# Mutating a minibinder against a Kocuria ArsR/SmtB regulator

The starting design is a helical minibinder of 65 residues with no reliable placement on its target, an ArsR/SmtB family transcription factor from Kocuria. All structures and outcomes here are computed, not measured.

Target, possibly one domain of the protein: MSTATLTHTSALSRLGHALSDDARTRILLALREAPARPSELAGALGVSKQVMSNQLACLRGCGLVTATAEGRNVWYVLAEPRLGQALGDLLELTLTLDPDCCSAEGCTCT

Starting binder: MSEEEKEIVEKLKEALKNGKYYEVFYILYYLLDGDVSKFMKILEEAGENEKARRHLRIYVKKINQ

In silico complex, binder last:
């Protein structure tokens, strides 16, 4: 297993990329509340099992979630409990931000 | 019970009251260093419920991976 340390810029950019997708963000916020099975997440987000499987694979590959077997079920959890606090802080911050910020003239964040 | 353990009981009570299960996970993993036996004793002091017990089993399995 690699133990390479990411620079803080690279690490934050990877988290930002994961959060740029609405479905991935909704999955992470749901997992803040409790562990969940893929079928529960698919139902809650209103997406197919295949779409949910693909999104969970992406989040797992990014190291943001992990799968844990319990009985005949596979449960997903946040990979790190501190991620839950961080998402909460970001959510509180963004609720005070201008929702139209990316539509400003000269914005290149598309 | 030590002062540190009393503080952990209060943190756990608050997390359970507010449904913040990522904080329950944090307490087990970082504050109790994954000590499941000690966590279960503290959980009894804080007042467990069935939903919390199921979620806890999932977090315990994750720590033991």
């Amino acid at each position: 297993m690699s133990t390479a340390t990411l620079t803080h810029t690279s690490a934050l950019s990877r988290l930002g990329h994961a959060l740029s997708d609405d479905a991935r963000t909704r999955i992470l916020l749901a997992l803040r509340e409790a562990p969940a099975r893929p079928s529960e997440l698919a139902g809650a987000l209103g997406v197919s099992k295949q779409v949910m499987s693909n999104q969970l694979a992406c989040l797992r590959g990014c190291g943001l979630v992990t799968a844990t077997a319990e009985g005949r079920n596979v449960w997903y959890v946040l990979a790190e409990p501190r991620l839950g606090q961080a998402l909460g802080d970001l959510l509180e911050l963004t609720l005070t931000l201008d929702p139209d910020c990316c539509s400003a003239e000269g914005c290149t964040c598309t | 019970m030590s002062e540190e353990e009393k503080e952990i009981v209060e943190k756990l009570k608050e997390a359970l009251k507010n449904g913040k299960y990522y904080e329950v996970f944090y307490i087990l993993y970082y504050l109790l260093d994954g000590d499941v036996s000690k966590f279960m004793k503290i959980l009894e002091e804080a007042g467990e419920n069935e939903k919390a017990r199921r979620h806890l089993r999932i977090y315990v399995k994750k720590i033991n991976q």

Each step mutates the binder and is compared with the parent sequence, the best design up to that point.

## Step 1

F25→W + I58→H + Y59→I underperforms in silico. Helix 2 gains a larger aromatic, while helix 4 gains a polar ring and loses a tyrosine. Neither version docks convincingly, so contacts cannot explain the drop.

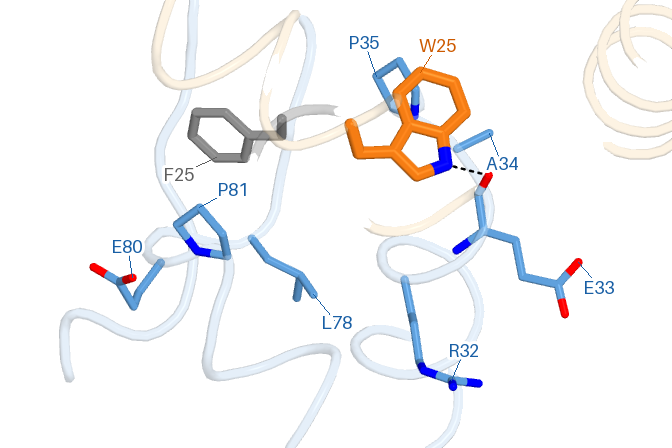
F25→W beside target R32, E33 and P81, with the old side chain gray, the new one orange and target residues blue. Dashes in these pictures mark polar contacts in a single prediction; a bond that most other predictions lack is treated as absent in the text.

## Step 2

With F25→Y + R57→Y + K61→R, the binder is less likely to bind, by the model. Position 25 gains a hydroxyl, and helix 4 trades one positive charge for a ring while keeping another. The placement stays uncertain.

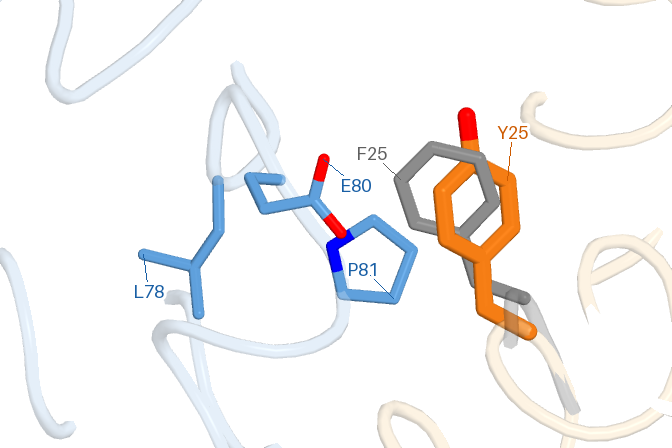
F25→Y near target L78, E80 and P81.

## Step 3

Y22→L + K61→M + Q65→N also underperforms in silico. It removes a ring from helix 2 and a charge from helix 4, and shortens the terminal amide. No dependable interface emerges.

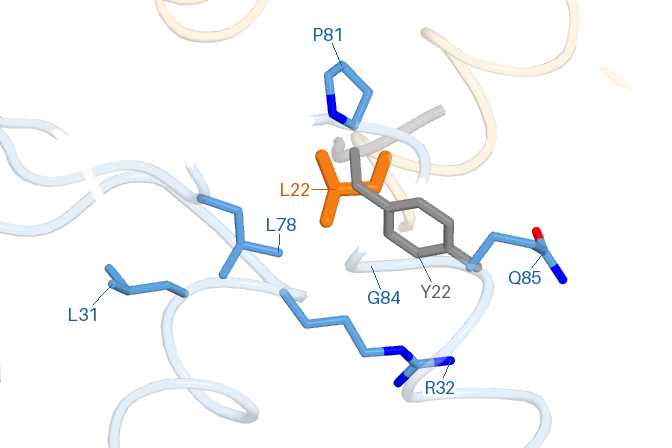
Y22→L with target R32, P81, G84 and Q85.

## Step 4

R54→H + I58→V + Q65→D makes binding less likely, by the model. Helix 4 loses an arginine and some hydrophobic bulk, and the tail gains an acid. The binder becomes more negative without finding a settled site.

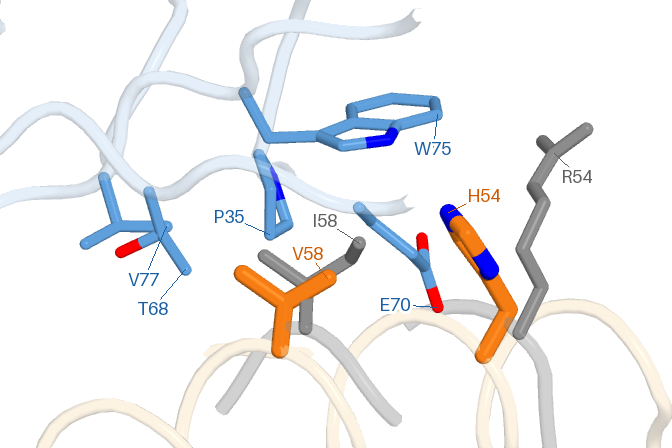
I58→V and R54→H near target P35, E70 and W75.

## Step 5

Y22→I + E23→Y + F25→M underperforms the parent sequence in silico. On helix 2, aliphatic chains replace two aromatics and a ring replaces an acid. This greasier surface still has no clear partner on the target.

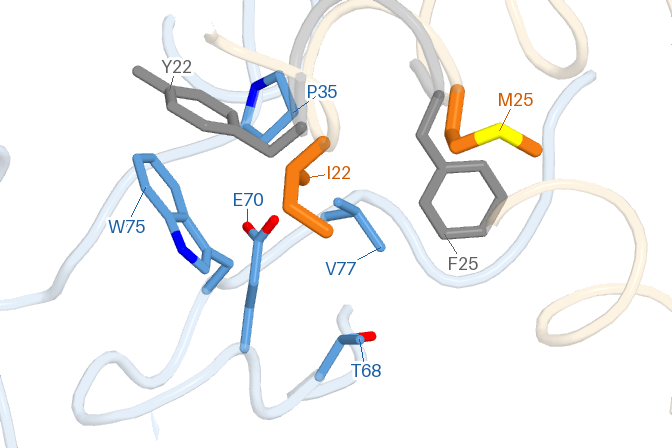
Y22→I and F25→M near target P35, W75 and V77, with the old binder laid onto the new pose.

## Step 6

After Y21→R + Y30→F + R57→N, binding is less likely, by the model. A positive charge effectively moves from helix 4 to helix 2, and position 30 loses its hydroxyl. No trustworthy contacts account for the decline.

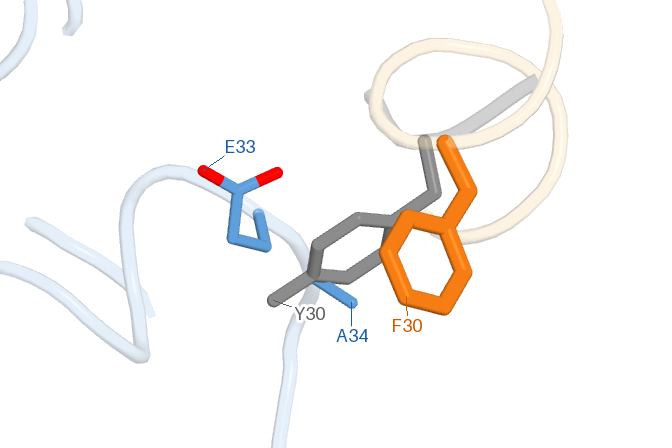
Y30→F near target E33 and A34, with the old binder superposed on the new pose.

## Step 7

F25→I + R54→N + K62→Q underperforms in silico. Helix 2 takes a branched side chain in place of a ring, and two basic residues of helix 4 become neutral amides. Docking remains unresolved.

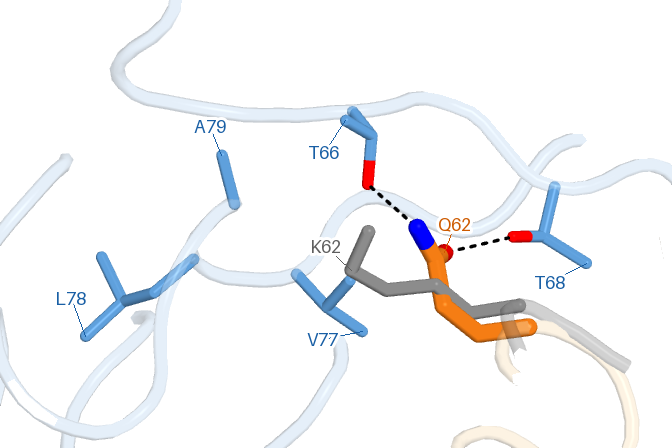
K62→Q beside target T66, T68 and V77.

## Step 8

The F25→P + R54→K + I58→A variant is less likely to bind, by the model. Proline may disrupt helix 2, and alanine strips hydrophobic surface from helix 4, but without a reliable pose either cause is conjecture.

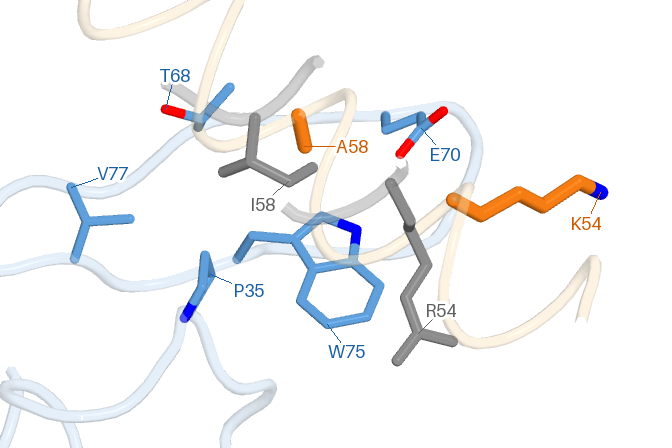
I58→A and R54→K near target P35, E70 and W75.

## Step 9

F25→Y + V36→I + H55→S performs about the same as the parent sequence in silico. Small additions to helices 2 and 3 accompany the loss of a ring from helix 4. The binder stays unplaced, and the parent sequence is kept.

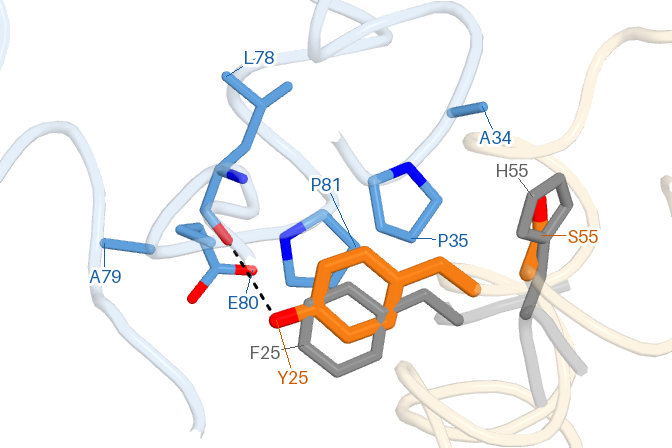
F25→Y and H55→S with target A34, P35 and P81.

## Step 10

R54→E + I58→A + K61→A lowers the likelihood of binding, by the model. One face of helix 4 has a charge reversed and two side chains cut back to methyl groups. There is still no firm interface to interpret.

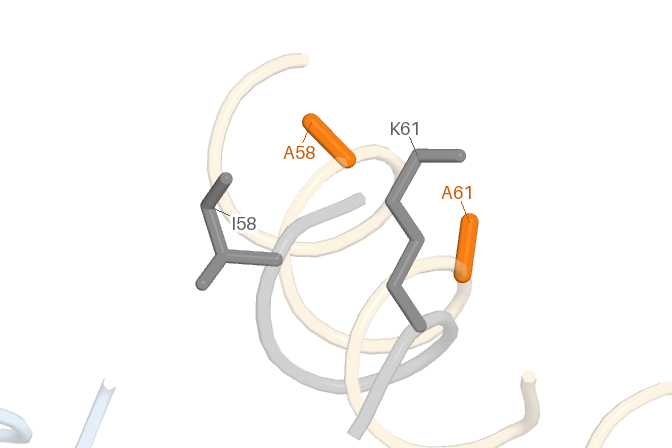
I58→A and K61→A, with the old binder laid onto the new pose and no target residue close enough to draw.

## Step 11

In silico, Y22→S + E23→L + H55→L underperforms. A small hydroxyl side chain replaces a helix 2 tyrosine, and leucines replace polar residues on helices 2 and 4. The added hydrophobicity does not anchor the binder.

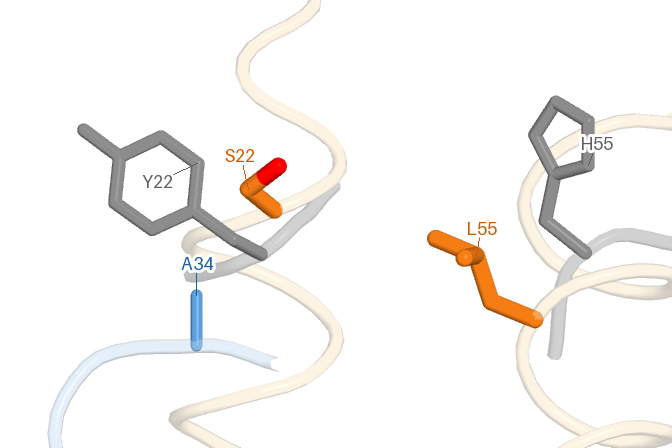
Y22→S and H55→L with target A34, the old binder overlaid on the new pose.

## Step 12

Y21→F + Y22→F + Q65→M leaves the binder less likely to bind, by the model. Both helix 2 rings remain, but all three side chains lose their hydrogen-bonding groups. The uncertain placement cannot show which loss matters.

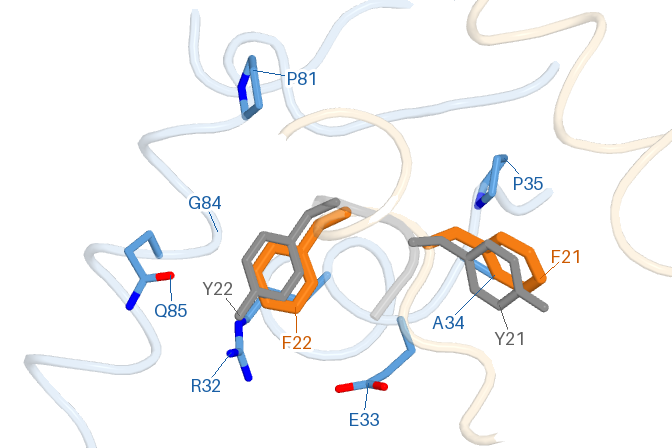
Y22→F and Y21→F near target R32, E33 and Q85.

## Step 13

Y26→D + Y30→F + R57→N underperforms in silico. It repeats two mutations from step 6, now with an acid replacing a helix 2 aromatic. Docking is again ambiguous, and the starting design remains the parent sequence.

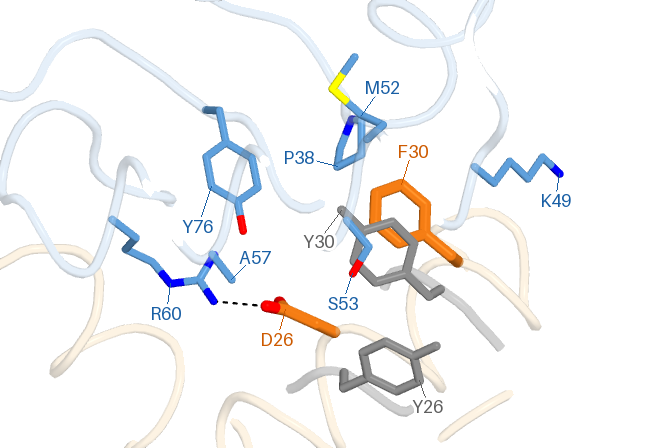
Y30→F and Y26→D near target K49, M52 and R60, with the old binder laid onto the new pose.

## Step 14

Y30→I + K62→A + I63→Y outperforms the parent sequence in silico by a wide margin. Where there was no dependable placement, there is now a defined interface.

On binder helix 2, I30 rests against target P81. On helix 4, A62 sits against target T68, while Y63 lies along target V77, L78, E80 and P81 and hydrogen-bonds to the L78 backbone.

Tyrosine plausibly suits this spot because its ring covers nonpolar surface while its hydroxyl reaches the backbone of a strand, which isoleucine cannot do. Alanine may fit against the target more easily than a long, charged lysine. No mutation is tested alone, so the credit is shared, and all three are carried forward.

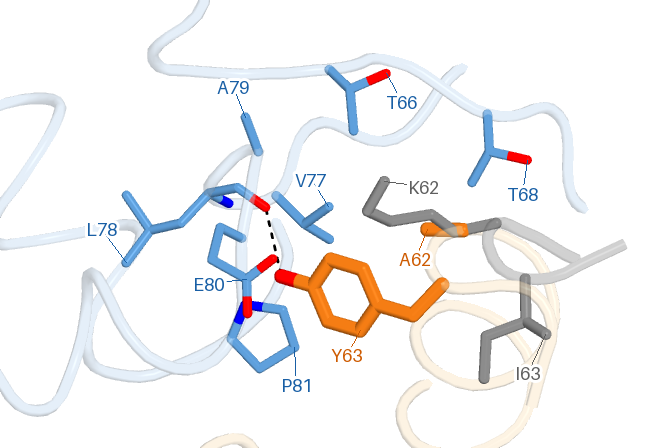
K62→A and I63→Y with target T68, V77, L78 and P81.

## Step 15

G19→K + F25→G + H55→S makes the binder far more likely to bind, by the model. In a binder loop, G19 only grazes target E33 and A34, whereas K19 lies against E33. The charges are complementary, though no salt bridge is seen.

The other mutations remove bulk. Binder F25 presses on target P81, which G25 hardly reaches. Binder H55 contacts target P35 and W75, and S55 keeps only P35.

Neighboring binder residues rearrange. Y21 gains packing against target E33. Y22 leaves E33, shifts its backbone hydrogen bond from that residue to target R32, and forms a further hydrogen bond with R32 while losing one to the P81 backbone.

Smaller side chains may let helix 2 settle differently, but this is an inference. H55→S brings no gain in the undocked combination of step 9, and its contribution here is not isolated. This variant becomes the parent sequence.

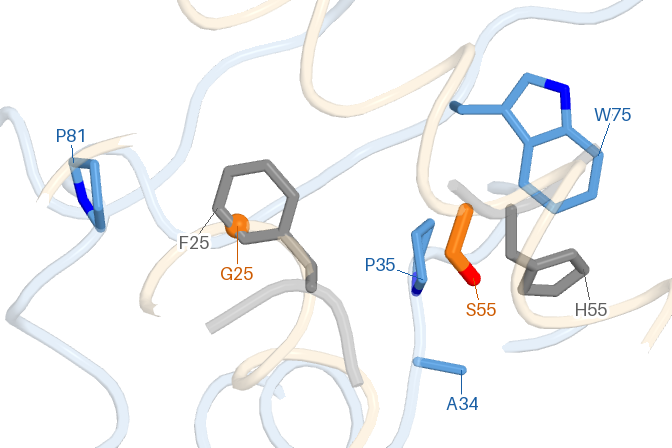
H55→S and F25→G near target A34, P35, W75 and P81.

## Step 16

I30→L + Y59→F + A62→L underperforms heavily in silico. In the parent sequence, binder I30 contacts target P81 and R82, Y59 contacts target P35 and V77, and A62 meets target T68. After the mutations, the binder has no reliable placement at all.

Leucine may be too large at position 62, though the altered branching at 30 or the missing hydroxyl at 59 could also be responsible. The parent sequence stays.

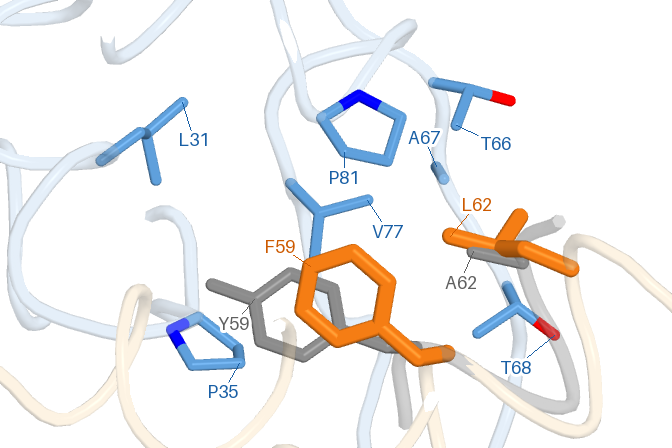
A62→L and Y59→F with target P35, T68 and V77.

## Step 17

With E23→P + R54→M + A62→S, the binder is much less likely to bind, by the model. Binder E23 only brushes target Q85, and P23 makes no consistent contact. Binder R54 lies against target W75, whereas M54 touches target E70 instead. S62 replaces alanine's packing on target T68 with a hydrogen bond.

Binder K19 and Y21 both lose their packing against target E33. Proline may distort the nearby start of helix 2, and methionine lacks the charged, flat group that suits a tryptophan neighbor. Whatever the cause, the new hydrogen bond does not rescue the combination, and it is dropped.

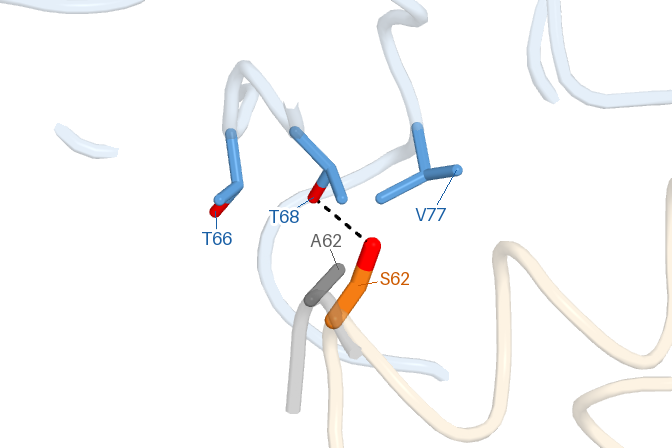
A62→S beside target T66, T68 and V77.

## The final design

The best design overall comes from step 15 and carries G19→K + F25→G + Y30→I + H55→S + K62→A + I63→Y. It far outperforms the start in silico and has a confidently predicted interface.

Final binder: MSEEEKEIVEKLKEALKNKKYYEVGYILYILLDGDVSKFMKILEEAGENEKARRSLRIYVKAYNQ

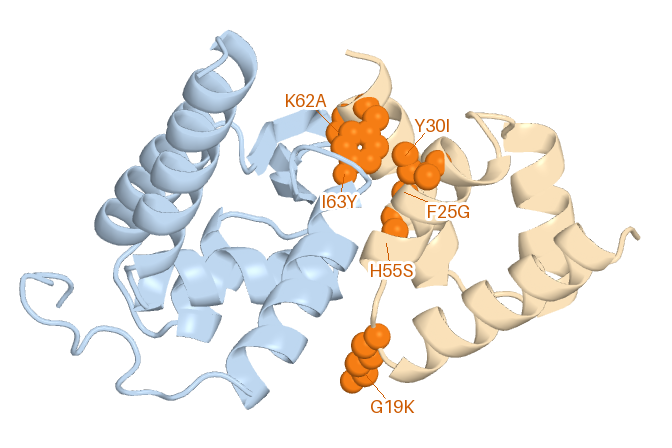
The whole final complex, with the target pale blue, the binder pale orange and side chains that differ from the start as orange spheres.

## What this target wants

The predictions favor a binder that covers two adjoining patches. The first spans target R32 to A34 and P81 to Q85. Binder K19 and Y21 lie against target E33, and the backbones of binder Y21 and Y22 hydrogen-bond to target E33 and R32, respectively. Binder Y22 also covers target G84 and Q85, while Y26, Y29 and I30 supply aromatic and branched surface against target P81 and R82.

The second patch comprises the target's strands and P35, met by binder helix 4. The favored design has tyrosine at 63 to reach the target L78 backbone, alanine at 62 against target T68, and I58 and Y59 over target P35. Basic and polar residues line the edge: binder R54 lies on target W75, R57 forms a salt bridge with target E70, K61 hydrogen-bonds to the target A69 backbone, and Q65 to target T68.

The predictions also favor small residues at binder positions 25 and 55. They argue for caution with proline in helix 2, anything larger than alanine at 62, loss of arginine at 54, and even conservative swaps at 30 and 59. Because every step combines mutations, these preferences rest on sets of changes rather than on any residue tested alone.